The target is a DUF1902 domain-containing protein from Paracoccus.

Target sequence: MSEAPIVVKVGWDGGAGVWVATSDDVRGLAVEADDFAKLNEKVKLALYDLIELNGFPHKGDEIPLNLVKEDTLSFAECA

Starting antibody Fv, numbered sequentially along each chain: VH: EVQLVESGGGLVQPGGSLRLSCAASEISFSKYLLRWVRQAPGKGLEWVSDILDSGVSWYADSVKGRFSISRDNSKNTMYLQMSDLRAEDTAVYYCARGTREAPFGMAVWGQGTTVTVSS VL: DIQMTQSPASLSASVGDRVTISCQASQDILSFLNWYQHKPGRAPKLLIFDASNLHTGVPSRFSGSGSGTHFTLTISSLQPEDIATYYCLQESGIPHTFGGGTKVEIK

All structures and effects described here come from computation, with designs compared by interface scores rather than by experiment.

What happens with heavy A102S/light I94T, where heavy Ala102 in CDR-H3 has no steady target contact and light Ile94 in CDR-L3 rests against target Ala30?

Result: The pair ranks far worse than the start, which remains the working design. The variant cannot be placed reliably on the target, so contacts do not show which of the more polar side chains is responsible.

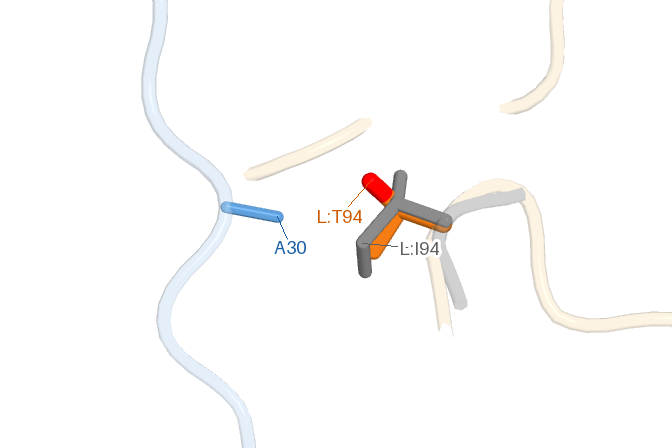
Light I94T is laid onto the earlier pose beside target Ala30, with the old side chain gray, the new one orange and the target's residues blue. Throughout, dashed lines are the polar contacts of just the one model drawn; some don't hold up in repeat predictions, and the text doesn't count them.

How does heavy K31L/light D50Q fare, given that heavy Lys31 in CDR-H1 grazes target Leu53 and light Asp50 in CDR-L2 forms a salt bridge with target Arg27?

Result: It is predicted to be deleterious and is dropped. No dependable pose emerges. Neutral glutamine cannot form a salt bridge, a plausible cost, although the heavy replacement may also contribute.

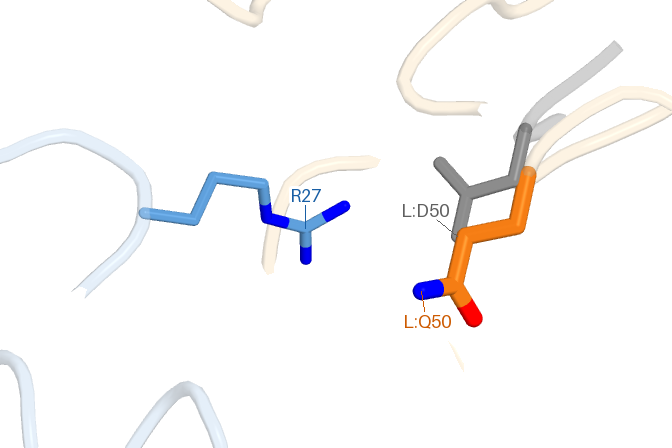
Light D50Q is shown with target Arg27.

What does heavy L52S/W58M do in CDR-H2, where Leu52 lies against target Ala46, Asp49 and Leu50, and Trp58 both touches target Ala30 and hydrogen-bonds to its backbone?

Result: This variant scores far below the working design and is set aside. Its placement is uncertain, but serine offers much less nonpolar surface to the target helix, and methionine lacks tryptophan's hydrogen-bond donor. Either loss could matter.

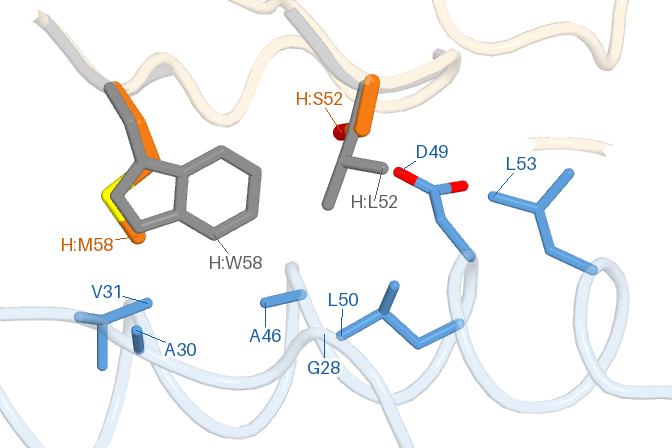
Heavy L52S/W58M is laid onto the earlier pose near target Ala30, Ala46, Asp49 and Leu50.

What follows from heavy L33D/heavy L52Y/light F32L? Heavy Leu33 brushes target Leu53, heavy Leu52 sits on the same helix, and light Phe32 in CDR-L1 leans on target Arg27.

Result: The combination is predicted to be very damaging and is not kept. The model finds no convincing arrangement. A charge and a bulkier ring may fit poorly beside the helix's leucines, but the trial isolates neither.

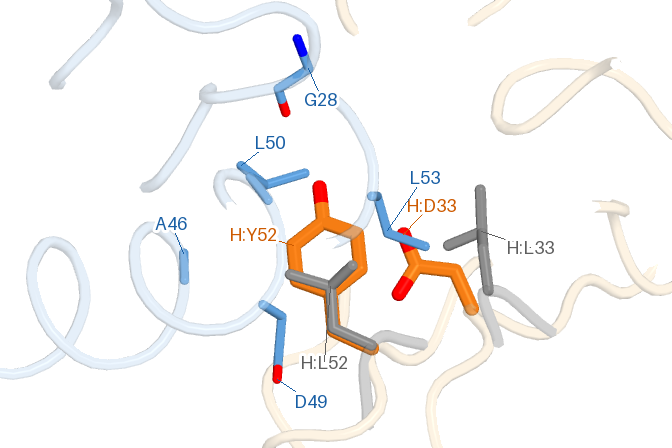
Heavy L33D/L52Y is laid onto the earlier pose near target Ala46, Asp49, Leu50 and Leu53.

What about heavy L52V/light E91Q, which shortens the leucine on the target helix and neutralizes a CDR-L3 glutamate in glancing contact with target Arg27?

Result: It is inferior by the score, so the start still stands. With no trustworthy pose, one can only infer that valine may not reach as far as leucine, or that the negative charge near target Arg27 is useful.

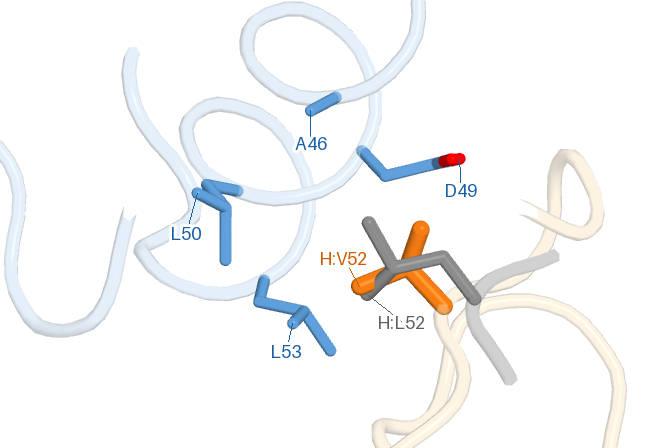
Heavy L52V appears with target Ala46, Asp49, Leu50 and Leu53.

How does heavy D53P/light I94T compare, when heavy Asp53 in CDR-H2 lies close to the similarly charged target Asp49 and light Ile94 contacts target Ala30?

Result: The pair ranks better and becomes the working design. Heavy Pro53 nestles against target Asp49, while light Thr94 only skims target Ala30. Relief of charge repulsion is the likely benefit, especially as light I94T also occurs in the poorly ranked first trial, though neither replacement is tested alone.

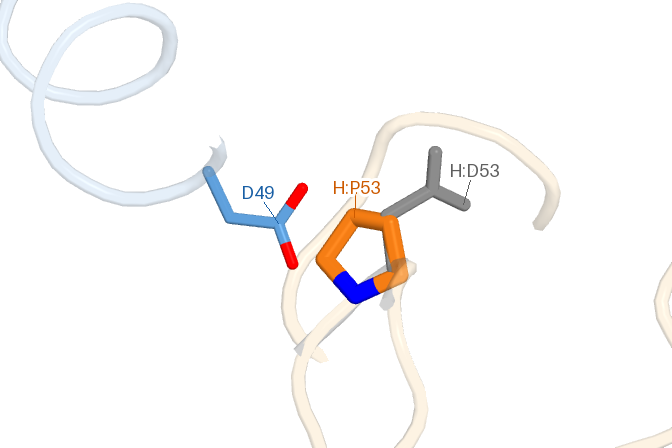
Heavy D53P is shown beside target Asp49.

What is the effect of light S31G, at a CDR-L1 serine with no lasting target contact?

Result: The replacement is predicted to be neutral and is not carried forward. Glycine makes no steady contact either, which suggests that the interface has little use for this side chain.

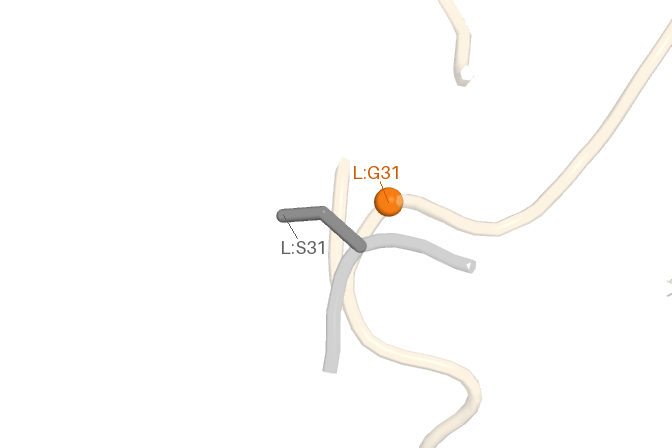
Light S31G is shown with no target residue near enough to draw.

Where does heavy L33F/P53T land, given that Leu33 lightly touches target Leu53 and Pro53 rests on target Asp49?

Result: It scores far below the working design and is discarded. No reliable pose is available. Phenylalanine might crowd the helix, or the loop might need proline's rigidity; keeping heavy position 53 uncharged is evidently no guarantee.

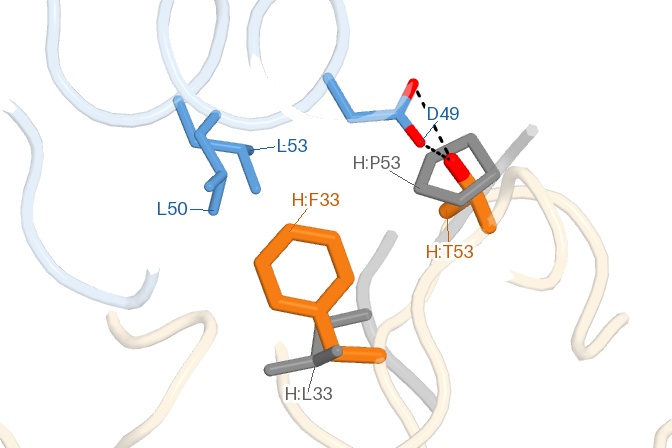
Heavy L33F/P53T appears with target Asp49, Leu50 and Leu53.

What does heavy S54H change in CDR-H2, where serine hydrogen-bonds to target Asp49 through both backbone and side chain?

Result: It is predicted to be beneficial and joins the working design. Histidine preserves that hydrogen bonding and also reaches target Tyr48. As the sole replacement it earns the credit, probably because its ring covers surface that serine cannot.

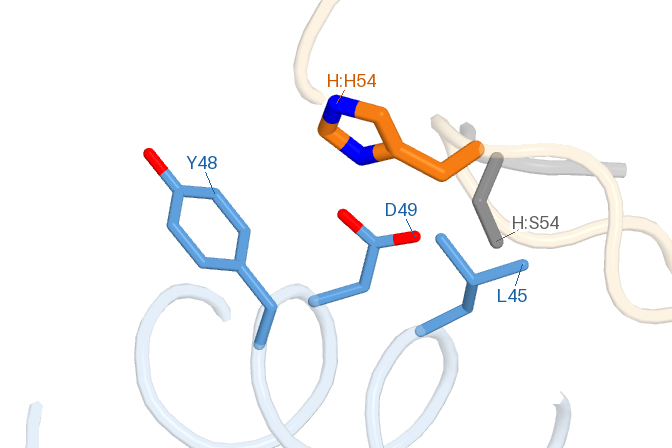
Heavy S54H is shown with target Leu45, Tyr48 and Asp49.

What comes of heavy H54R/heavy R100D/light S92G? Heavy His54 engages target Tyr48 and Asp49, whereas heavy Arg100 in CDR-H3 and light Ser92 in CDR-L3 have no consistent target partner.

Result: The variant is superior by the score, and all three replacements are carried forward. Heavy Arg54 lies along target Leu45, Tyr48 and Asp49, retaining the backbone hydrogen bond to Asp49 and forming a salt bridge with it. A long side chain with a positive tip seems well suited to this partly nonpolar, partly acidic patch. The other replacements make no steady contacts, but could contribute through overall charge or loop shape.

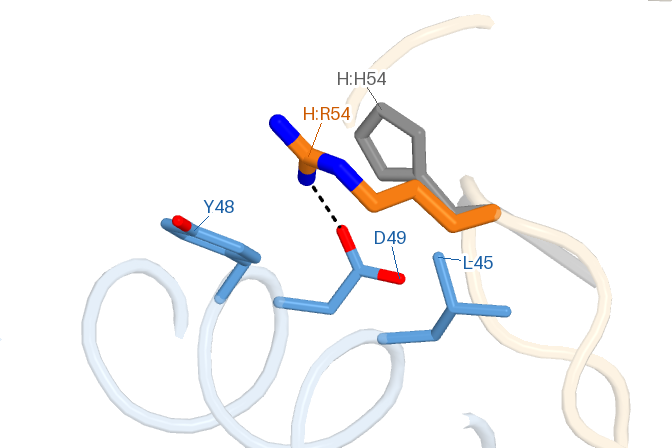
Heavy H54R is drawn beside target Leu45, Tyr48 and Asp49.

How does heavy P53E/R54S perform, replacing both the proline against target Asp49 and the arginine that forms a salt bridge with it?

Result: It ranks far worse, leaving the working design unchanged. Heavy Ser54 still touches target Leu45 and hydrogen-bonds to Asp49, but the salt bridge and the Tyr48 contact are gone. Heavy Glu53 puts a negative charge back near target Asp49, so attraction probably gives way to repulsion.

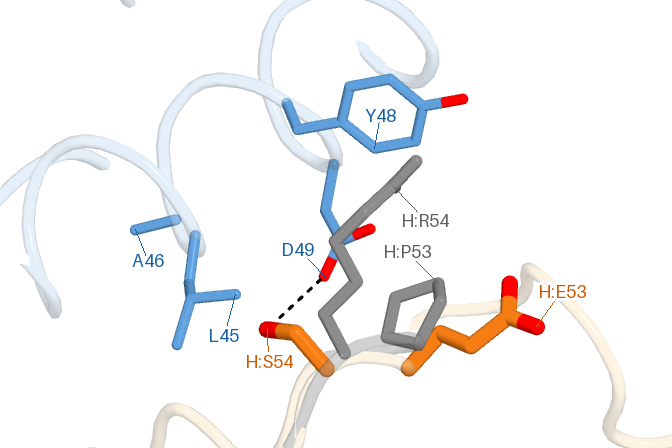
Heavy P53E/R54S appears with target Leu45, Ala46, Tyr48 and Asp49.

What happens with heavy F104I, at the CDR-H3 ring that contacts target Arg27, Leu50, Leu53 and Asn54?

Result: This single replacement is predicted to be strongly deleterious, and phenylalanine stays. Isoleucine holds on to target Arg27 alone. Being hydrophobic appears insufficient here, as the shorter, branched side chain fails to span the gap from the target's loop to its helix.

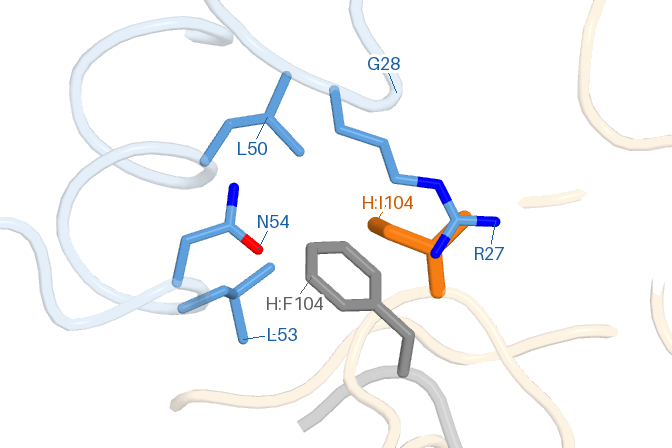
Heavy F104I is shown among target Arg27, Leu50, Leu53 and Asn54.

What about heavy L33V/R54Y/P103V, where Leu33 grazes target Leu53, Pro103 in CDR-H3 presses on that same leucine, and Arg54 covers target Leu45, Tyr48 and Asp49?

Result: The set is greatly inferior by the score and is rejected. Its position on the target is unresolved. Tyrosine cannot keep the salt bridge, and the valines may disturb the fit around target Leu53, but these effects cannot be separated.

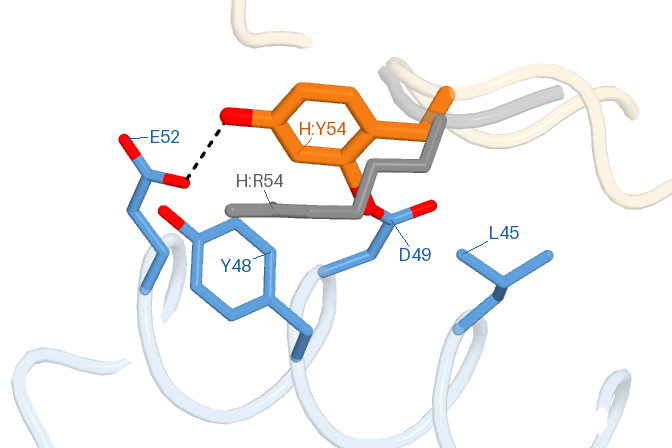
Heavy R54Y is drawn with target Leu45, Tyr48, Asp49 and Glu52.

How does heavy V56I/light D50R fare, when heavy Val56 in CDR-H2 touches target Leu45 and Ala46, and light Asp50 pairs with target Arg27?

Result: The variant ranks far worse and is not adopted. Heavy Ile56 adds contact with target Lys42, but light Arg50 has no steady partner, and heavy Trp58 loses its contact with target Val31. Reversing the charge that faces target Arg27 is the likeliest cause, though the larger isoleucine could also shift the fit.

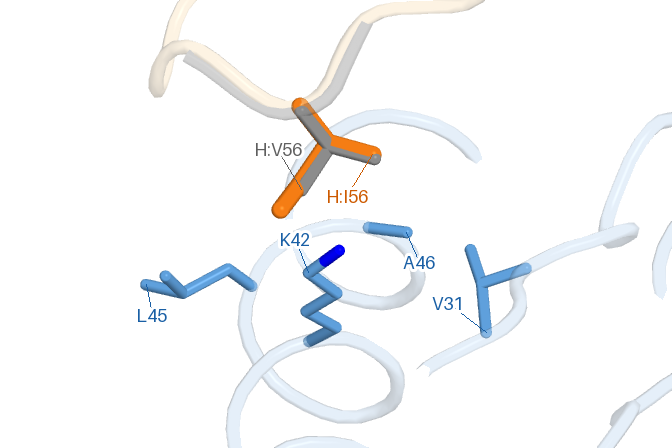
Heavy V56I appears with target Val31, Lys42, Leu45 and Ala46.

What does heavy F104A/light F32M do, given that both rings contact target Arg27 and heavy Phe104 also meets target Leu50, Leu53 and Asn54?

Result: It is predicted to be severely damaging, and the working design is retained. Heavy Ala104 makes no steady contact. Light Met32 still touches target Arg27, now joined by light Leu30, but the salt bridge from light Asp50 disappears. Given the effect of heavy F104I alone, losing that ring probably explains much of the drop.

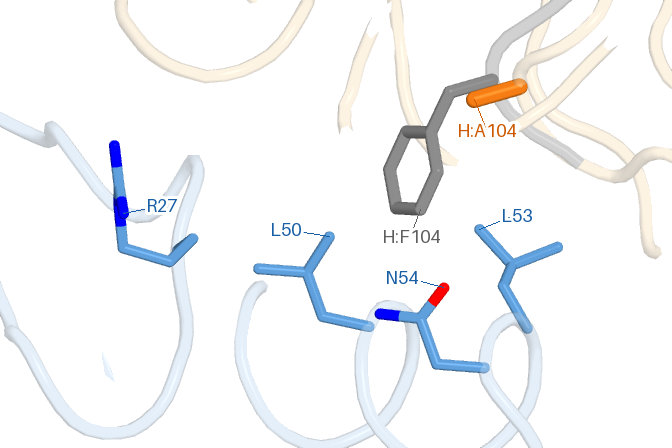
Heavy F104A is shown with target Arg27, Leu50, Leu53 and Asn54.

Which design ranks best overall?

The design carrying heavy D53P/S54R/R100D and light S92G/I94T scores far above the start, and its predicted interface is moderately confident.

Final sequence: VH: EVQLVESGGGLVQPGGSLRLSCAASEISFSKYLLRWVRQAPGKGLEWVSDILPRGVSWYADSVKGRFSISRDNSKNTMYLQMSDLRAEDTAVYYCARGTDEAPFGMAVWGQGTTVTVSS VL: DIQMTQSPASLSASVGDRVTISCQASQDILSFLNWYQHKPGRAPKLLIFDASNLHTGVPSRFSGSGSGTHFTLTISSLQPEDIATYYCLQEGGTPHTFGGGTKVEIK

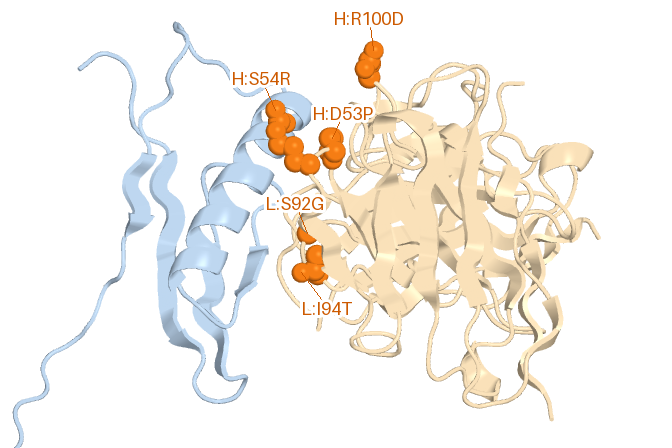
The whole final complex shows the target in pale blue, the binder in pale orange and the side chains that differ from the start as orange spheres.

What does this target want from a binder?

The predictions favor a CDR-H2 that complements the helix around target Asp49: leucine at heavy 52, proline rather than an acid at heavy 53, and a side chain at heavy 54 that reaches target Tyr48 while bonding to Asp49. Histidine does this, and the best design uses arginine. Nearby, heavy Val56 covers target Leu45 and Ala46, heavy Trp58 meets the target strand at Ala30 and Val31, and heavy Lys64, never varied, pairs with target Glu32.

They also favor a broad aromatic ring at heavy 104, spanning target Arg27 and the helix, with heavy Pro103 on target Leu53. Light Phe32 and an acid at light 50 complete the surroundings of target Arg27.

The changes to avoid, by these predictions, are a smaller side chain at heavy 104, negative charge beside target Asp49, loss of the acid facing target Arg27, and resizing heavy Leu33 or Leu52. Only the first rests on an isolated replacement; the others are inferred from combinations.